The nanobody covers a highly charged surface of the HICA protein: an acidic loop, a stretch of strand beside it, and two flanking helices that both present basic side chains.

HICA target: MTVFKSRKVVSSLKRKGFVEEPRDHMTYTLCDEDGKLTTIWTKVSHNGQDINKYLIKQMSNQTRLSKEDFEDLINCPLSKEMYYKKLRDKGLL

Starting nanobody: DVQLQESGGGLVQAGGSLRLSCAASGSIDDFSMLGWWRQAPGKEREFVARIFDSGNTKLADSVKGRFTISIDSAENTLALQMNRLKPEDTAVYYCFAVGSGLYWGQGTQVTVSS

The two are predicted to dock like this:
């Protein structure tokens, strides 16, 4: 059963083009390939709780990825460039 | 918290060259993307170029073949080499960086005279 530490998810998102905005949750909004903020975003609780399988599924949907691709985004095999390409292929960028 | 400072702007004749630099207050390695936008008088801001932390680059069609974007890790700076400048390149050039947030410099004026 995959569980991520919150700090790993946050660190990975920032390396993959997401910008952090503190709100009622910590929000992570994708910046497109030209440096413009998009409407693709996800969130992480302020309390640092582990990201369990239910939250992984939620975040995968919010980032427009399959669960497996989201896990690869966090664990590194899915690069920022590959993620942008997947979004372009879906017409989302 | 992050400060970006552009330099290298100025007045240059058409056909000339300029090199813009953008210094970051923190480590340039902390950013996933850096780049340049520009704004000419009376126009909307326009994308010029960006570079990813991987080294992957993109340039706007209007500057391809004339401009080069690079990172100088030793100097902790982002650079924009601008060759064969045209009057239509006249604008304020803004450095941007994407990391924990989206950060912008204050801009540097580039004026290309004919």
């Amino acid at each position: 059963m995959t569980v991520f530490k919150s700090r790993k998810v946050v660190s990975s998102l920032k390396r993959k083009g997401f910008v952090e905005e503190p709100r009622d949750h910590m929000t992570y909004t994708l910046c497109d390939e030209d440096g413009k903020l998009t409407t693709i975003w996800t969130k992480v609780s302020h309390n640092g709780q582990d990201i369990n399988k239910y939250l992984i599924k939620q975040m995968s949907n919010q980032t427009r990825l399959s669960k497996e691709d989201f896990e690869d985004l966090i664990n590194c095999p899915l690069s920022k460039e590959m993620y942008y390409k997947k979004l372009r292929d879906k017409g989302l960028l | 918290d992050v400060q970006l400072q552009e330099s290298g702007g100025g007045l240059v004749q058409a056909g000339g060259s300029l090199r813009l630099s953008c210094a970051a207050s923190g480590s340039i390695d902390d950013f996933s993307m850096l780049g340049w936008w520009r704004q000419a008088p009376g126009k909307e801001r326009e994308f010029v170029a960006r570079i990813f932390d991987s080294g992957n680059t993109k340039l706007a069609d209007s500057v391809k073949g004339r401009f080069t974007i690079s990172i100088d890790s030793a100097e902790n700076t982002l650079a924009l080499q601008m060759n064969r400048l045209k009057p239509e390149d006249t604008a304020v050039y803004y450095c941007f960086a994407v990391g924990s947030g989206l950060y912008w410099g204050q801009g540097t004026q580039v004026t290309v005279s004919s």

Residues are numbered sequentially along each chain, without antibody numbering. All structures and binding effects here are model predictions, and experiments might show otherwise.

The target's loop, around E33 and D34, meets the binder's framework and CDR2. CDR2 also reaches the target helix carrying K80, E81 and Y84, CDR1 lies near target R15, and CDR3 runs along the target strand at E20. Each variant is compared with the working design, the best so far.

## G99Y and L102K

With G99Y and L102K together in CDR3, predicted binding drops sharply. Originally, G99 grazes target K14, F18 and V19, and L102 grazes target V19, G35 and L37. The variant cannot be placed reliably, so either the added ring or the new charge beside hydrophobic residues could be responsible. Neither is kept.

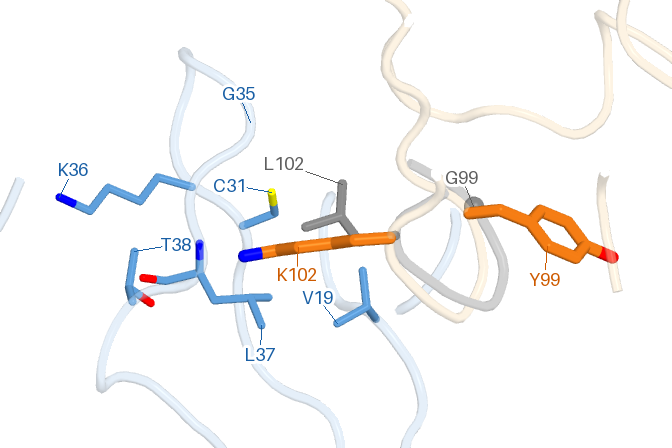
G99Y and L102K overlaid on the earlier pose near target V19, G35 and L37, with old side chains gray, new ones orange and target residues blue. Each close-up shows one of several predicted models, with close polar atoms joined by dashes; some don't hold up in repeat predictions, and the text doesn't count them.

## F96N

F96N changes the base of CDR3, and predicted affinity falls steeply. The phenylalanine rests against target G35, where the lack of a side chain lets a ring approach the backbone. A small, polar asparagine probably cannot supply that cover, and no dependable pose emerges. F96 stays.

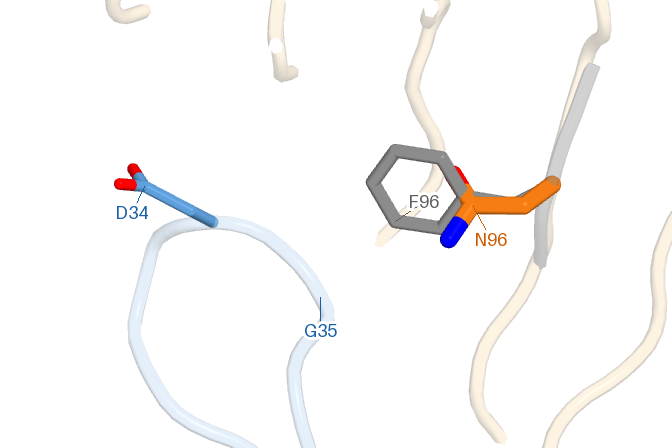
F96N overlaid on the earlier pose, beside target D34 and G35.

## R50L and F52Y

For the CDR2 variant with R50L and F52Y, computed binding strength shrinks greatly. R50 makes a salt bridge with target E33 and hydrogen-bonds to its backbone, while F52 lies against target E33, K80, E81 and Y84. Leucine can make neither polar interaction, and tyrosine adds a hydroxyl to accommodate. The pose becomes uncertain, the two effects cannot be separated, and both substitutions are dropped.

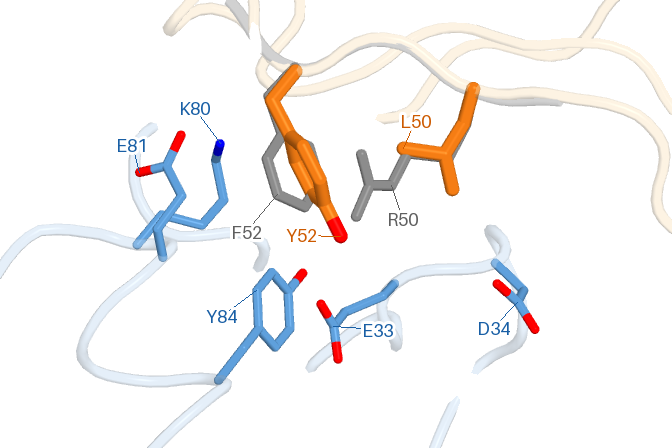
R50L and F52Y overlaid on the earlier pose, with target E33, D34, K80, E81 and Y84.

## D53W

Between the working design and the D53W variant, the predicted better binder is the working design, by far. D53 in CDR2 forms a salt bridge with target K80. Tryptophan removes the charge and adds considerable bulk, either of which may explain why the variant has no well-defined placement.

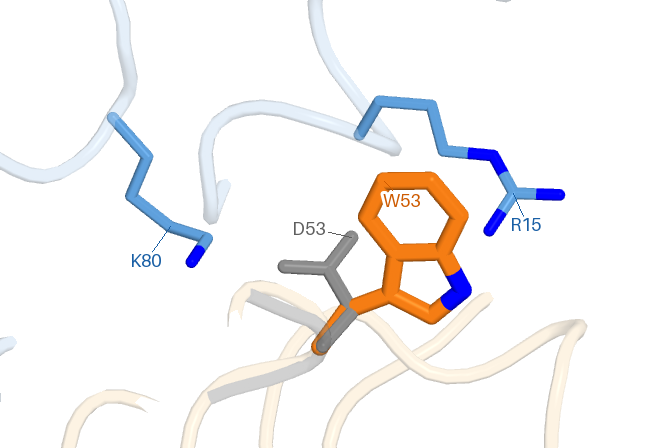
D53W overlaid on the earlier pose, near target R15 and K80.

## F52M

With F52M alone, binding is expected to be badly compromised. Methionine is still hydrophobic, but it gives no reliable pose. The site between the target's E33 and its K80, E81 and Y84 seems to need the flat, rigid shape of phenylalanine, which is retained.

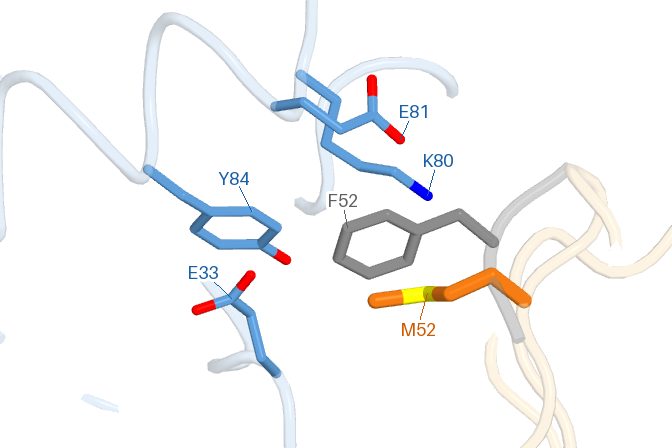
F52M among target E33, K80, E81 and Y84.

## R50K

Modelled binding after R50K is much reduced, and the placement is uncertain. Lysine keeps the charge but is shorter and lacks the branched guanidinium group. Arginine presumably stands out because it can reach both the carboxylate and the backbone of target E33, so R50 remains.

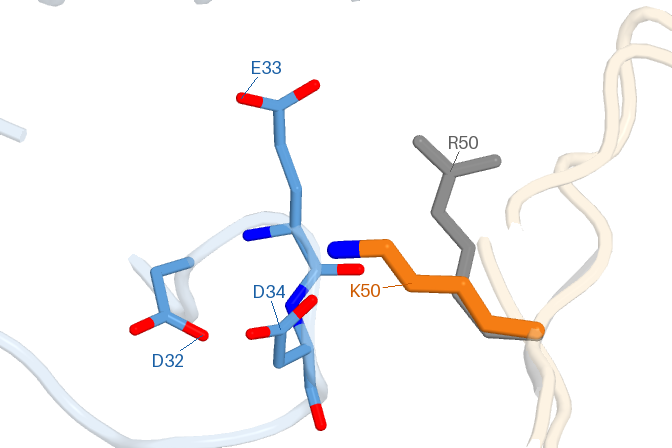
R50K overlaid on the earlier pose, facing target D32, E33 and D34.

## K58Y

When CDR2 carries K58Y, predicted affinity falls a long way. K58 pairs with target D34, a residue also contacted by binder framework residues W37 and F47. Tyrosine cannot offset that negative charge, which plausibly explains the loss of a credible pose. The lysine is kept.

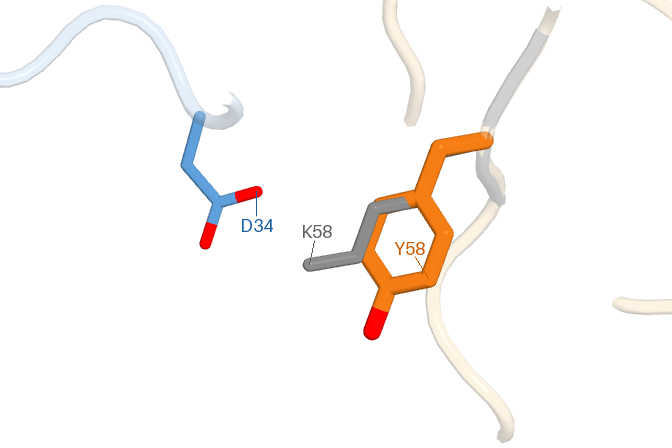
K58Y overlaid on the earlier pose, next to target D34.

## F52W and S100G

Combining F52W with S100G makes computed binding much weaker. Tryptophan may be too large for the site F52 fills beside target Y84. S100 in CDR3 hydrogen-bonds to target E20 backbone to backbone, which glycine could do in principle. With no trustworthy pose, neither substitution can be singled out, and the pair is discarded.

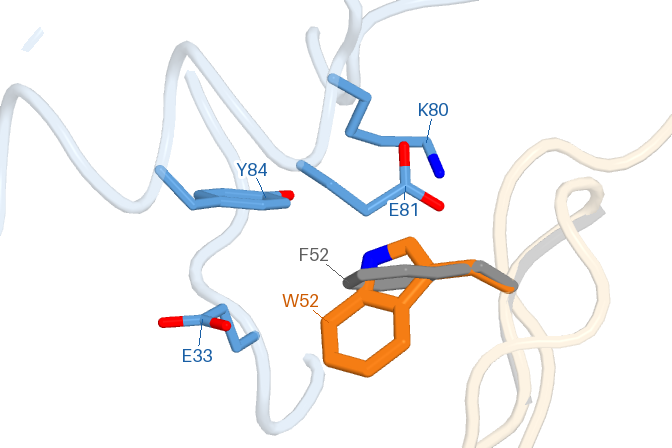
F52W overlaid on the earlier pose, with target E33, K80, E81 and Y84.

## N56F

Set against the N56F variant, the working design is predicted to bind far better. N56 in CDR2 only brushes target E81, so lost contacts do not explain the unsettled pose. A hydrophobic ring may suit this acidic neighbour poorly, or may disturb the CDR2 loop.

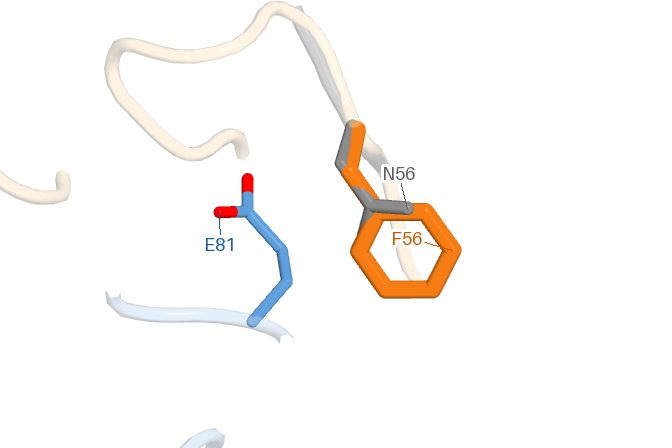
N56F overlaid on the earlier pose, near target E81.

## M33I

Making M33I in CDR1 would, by prediction, severely impair binding. The binder's methionine lies against the target's E33, and the isoleucine variant finds no convincing position. A shorter chain that branches near the backbone probably fits this space less well, so methionine stays.

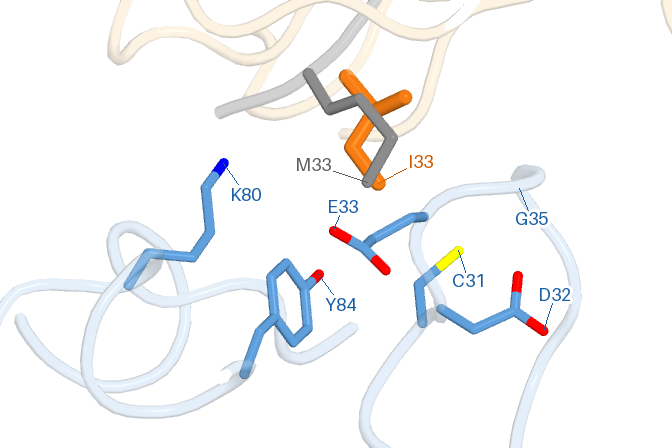
M33I with target C31, E33, K80 and Y84.

## G101F

Predicted binding improves after G101F in CDR3. Glycine hardly reaches target V19, whereas the new ring lies against target E20, probably adding useful contact area along the strand. The gain comes even though binder R50 loses its salt bridge to target E33. F101 joins the working design.

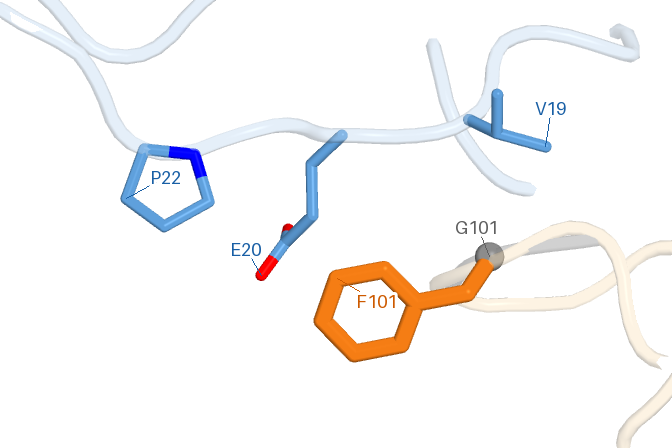
G101F beside target V19, E20 and P22.

## G99Y

G99Y is now introduced by itself, and modelled affinity falls sharply. In place of glycine's faint contact with target F18 and V19, tyrosine leans on target K14, and binder W37 gains contact with target K36. These additions do not explain the loss, though the ring may strain the loop. The variant is set aside.

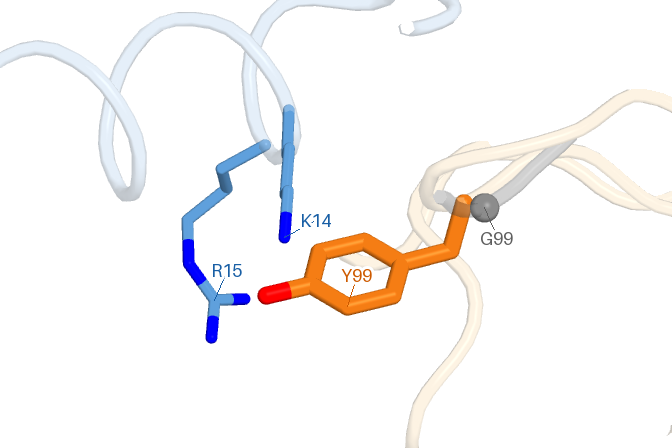
G99Y near target K14 and R15.

## G99Y and S100G

For the variant pairing G99Y with S100G, predicted binding strength grows. Y99 now lies against both K14 and R15 of the target, whose long side chains suit an aromatic face. G100 gives up serine's packing against target E20 but keeps the backbone hydrogen bond. Binder D30 and S32 gain hydrogen bonds with target R15, and the salt bridge from binder R50 to target E33 returns.

Only S100G separates this variant from the previous one, so glycine appears to provide the room or flexibility that the tyrosine needs. Both are carried forward with F101.

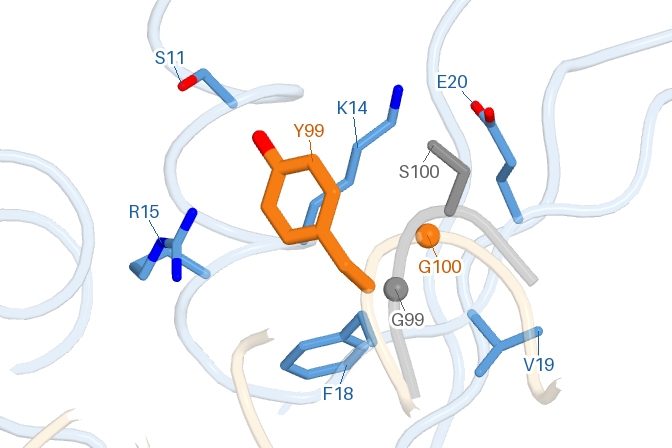
G99Y and S100G with target K14, R15, F18, V19 and E20.

## F31Y

Of the working design and the F31Y variant, the working design is the better predicted binder. F31 in CDR1 skims target R15, and tyrosine makes no lasting contact. Binder S32 gains a backbone hydrogen bond to target K80, but target R15 loses its hydrogen bond with binder D30 and a salt bridge with binder D53. The hydroxyl seems to unsettle the arrangement around R15.

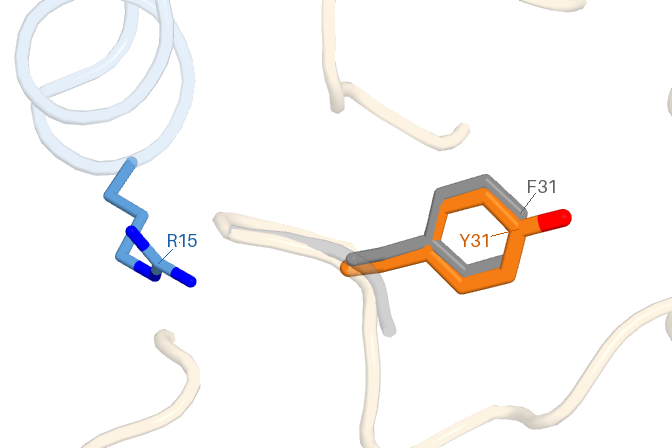
F31Y beside target R15.

## F52K

With F52K, binding would probably be greatly weakened, as modelled. Lysine might seem a match for target E33 and E81, but it removes the ring that lies against them and target Y84, and brings positive charge near target K80. No reliable pose results, again suggesting that shape matters here. F52 is retained.

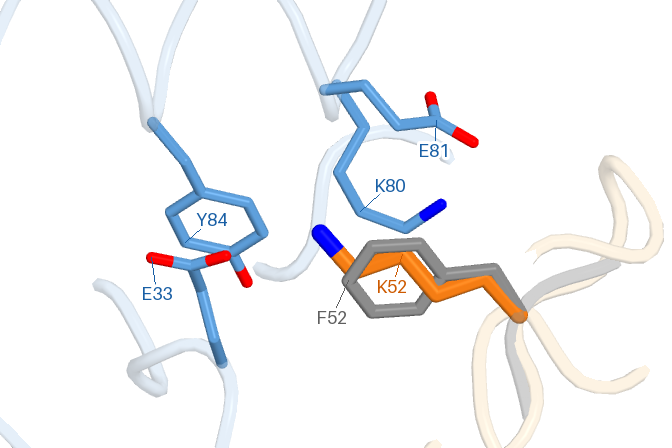
F52K overlaid on the earlier pose, among target E33, K80, E81 and Y84.

## G100Y

Computed binding after G100Y is strongly reduced. Tyrosine keeps the backbone bond to target E20 and reaches target K14, while binder S32 gains a backbone bond to target K80. However, target R15 loses its hydrogen bonds with binder D30 and S32 and its salt bridge with binder D53. As with serine, a side chain next to Y99 appears to hinder the fit around R15, so glycine stays.

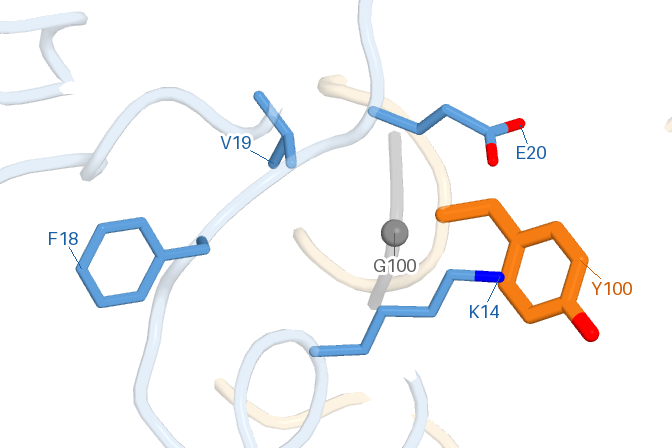
G100Y with target K14, F18, V19 and E20.

## S32V

S32V alters CDR1, and predicted affinity rises. Serine hydrogen-bonds to the backbone of target R15, whereas valine nestles against both R15 and K80 of the target. Contact with the hydrocarbon stems of these basic residues is apparently worth more than the polar bond. V32 enters the working design.

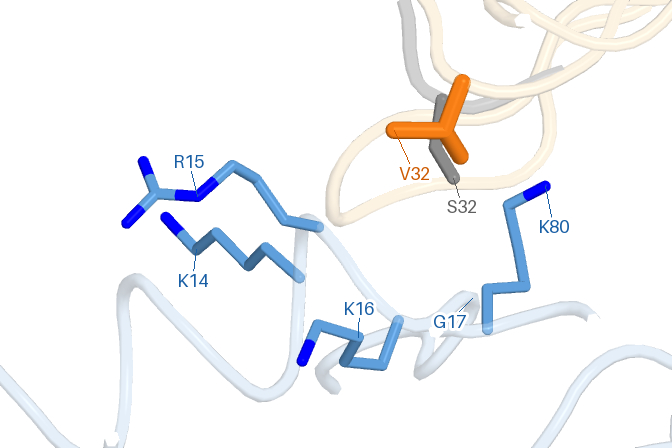
S32V with target K14, R15, G17 and K80.

## F52V and F101M

With F52V and F101M, expected binding strength shrinks markedly. F52 sits against target E33, E81 and Y84, but valine only grazes target K80 and E81. Methionine likewise trades F101's firm contact with target E20 for a light touch on V19 and E20. Binder D53 also ends up near the like-charged target E81. Any of these could contribute, and neither substitution is kept.

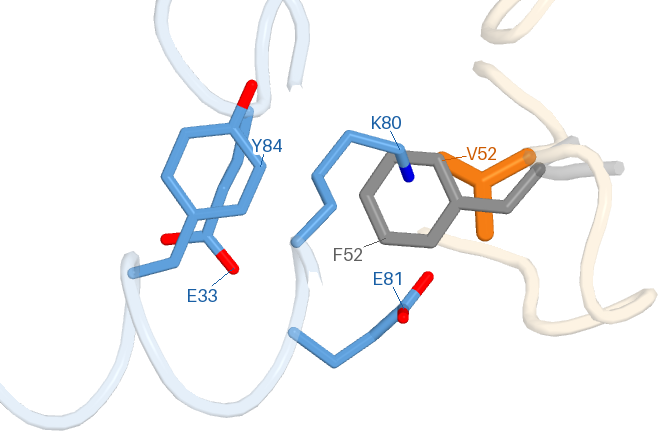
F52V with target E33, K80, E81 and Y84.

## What the predictions favor

The best design carries S32V, G99Y, S100G and G101F. It has a confidently modelled interface and is predicted to bind far better than the start.

Final nanobody: DVQLQESGGGLVQAGGSLRLSCAASGSIDDFVMLGWWRQAPGKEREFVARIFDSGNTKLADSVKGRFTISIDSAENTLALQMNRLKPEDTAVYYCFAVYGFLYWGQGTQVTVSS

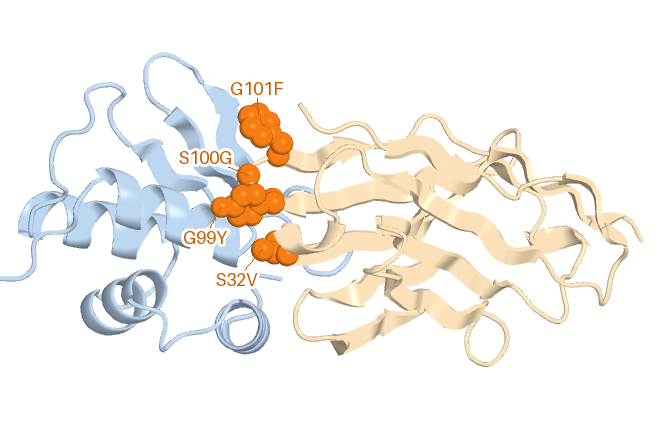
The whole final complex, with the target pale blue, the binder pale orange and side chains that differ from the start as orange spheres.

The predictions favor keeping the binder's grip on the acidic loop: R50 and M33 at target E33, K58 with W37 and F47 at target D34, and F96 and V98 against target G35 and C31. At the neighbouring target helix, they favor F52 against E81 and Y84, D53 opposite K80, and S54 hydrogen-bonded to E81. No variant replacing F52 holds up, although only methionine and lysine are tested alone.

The predicted gains come from covering the target's long charged side chains with nonpolar surface: valine at binder position 32 against R15 and K80, tyrosine at 99 against K14 and R15, and phenylalanine at 101 against E20. The tyrosine is favored only with glycine at 100, which preserves the backbone bond to target E20.

The things to avoid are removing the binder's charged partners for the target, adding a ring at 56 or 100, and disturbing the network around target R15. Even conservative substitutions such as R50K, M33I and F31Y are disfavored, which suggests that this surface needs side chains of the right shape as well as the right chemistry.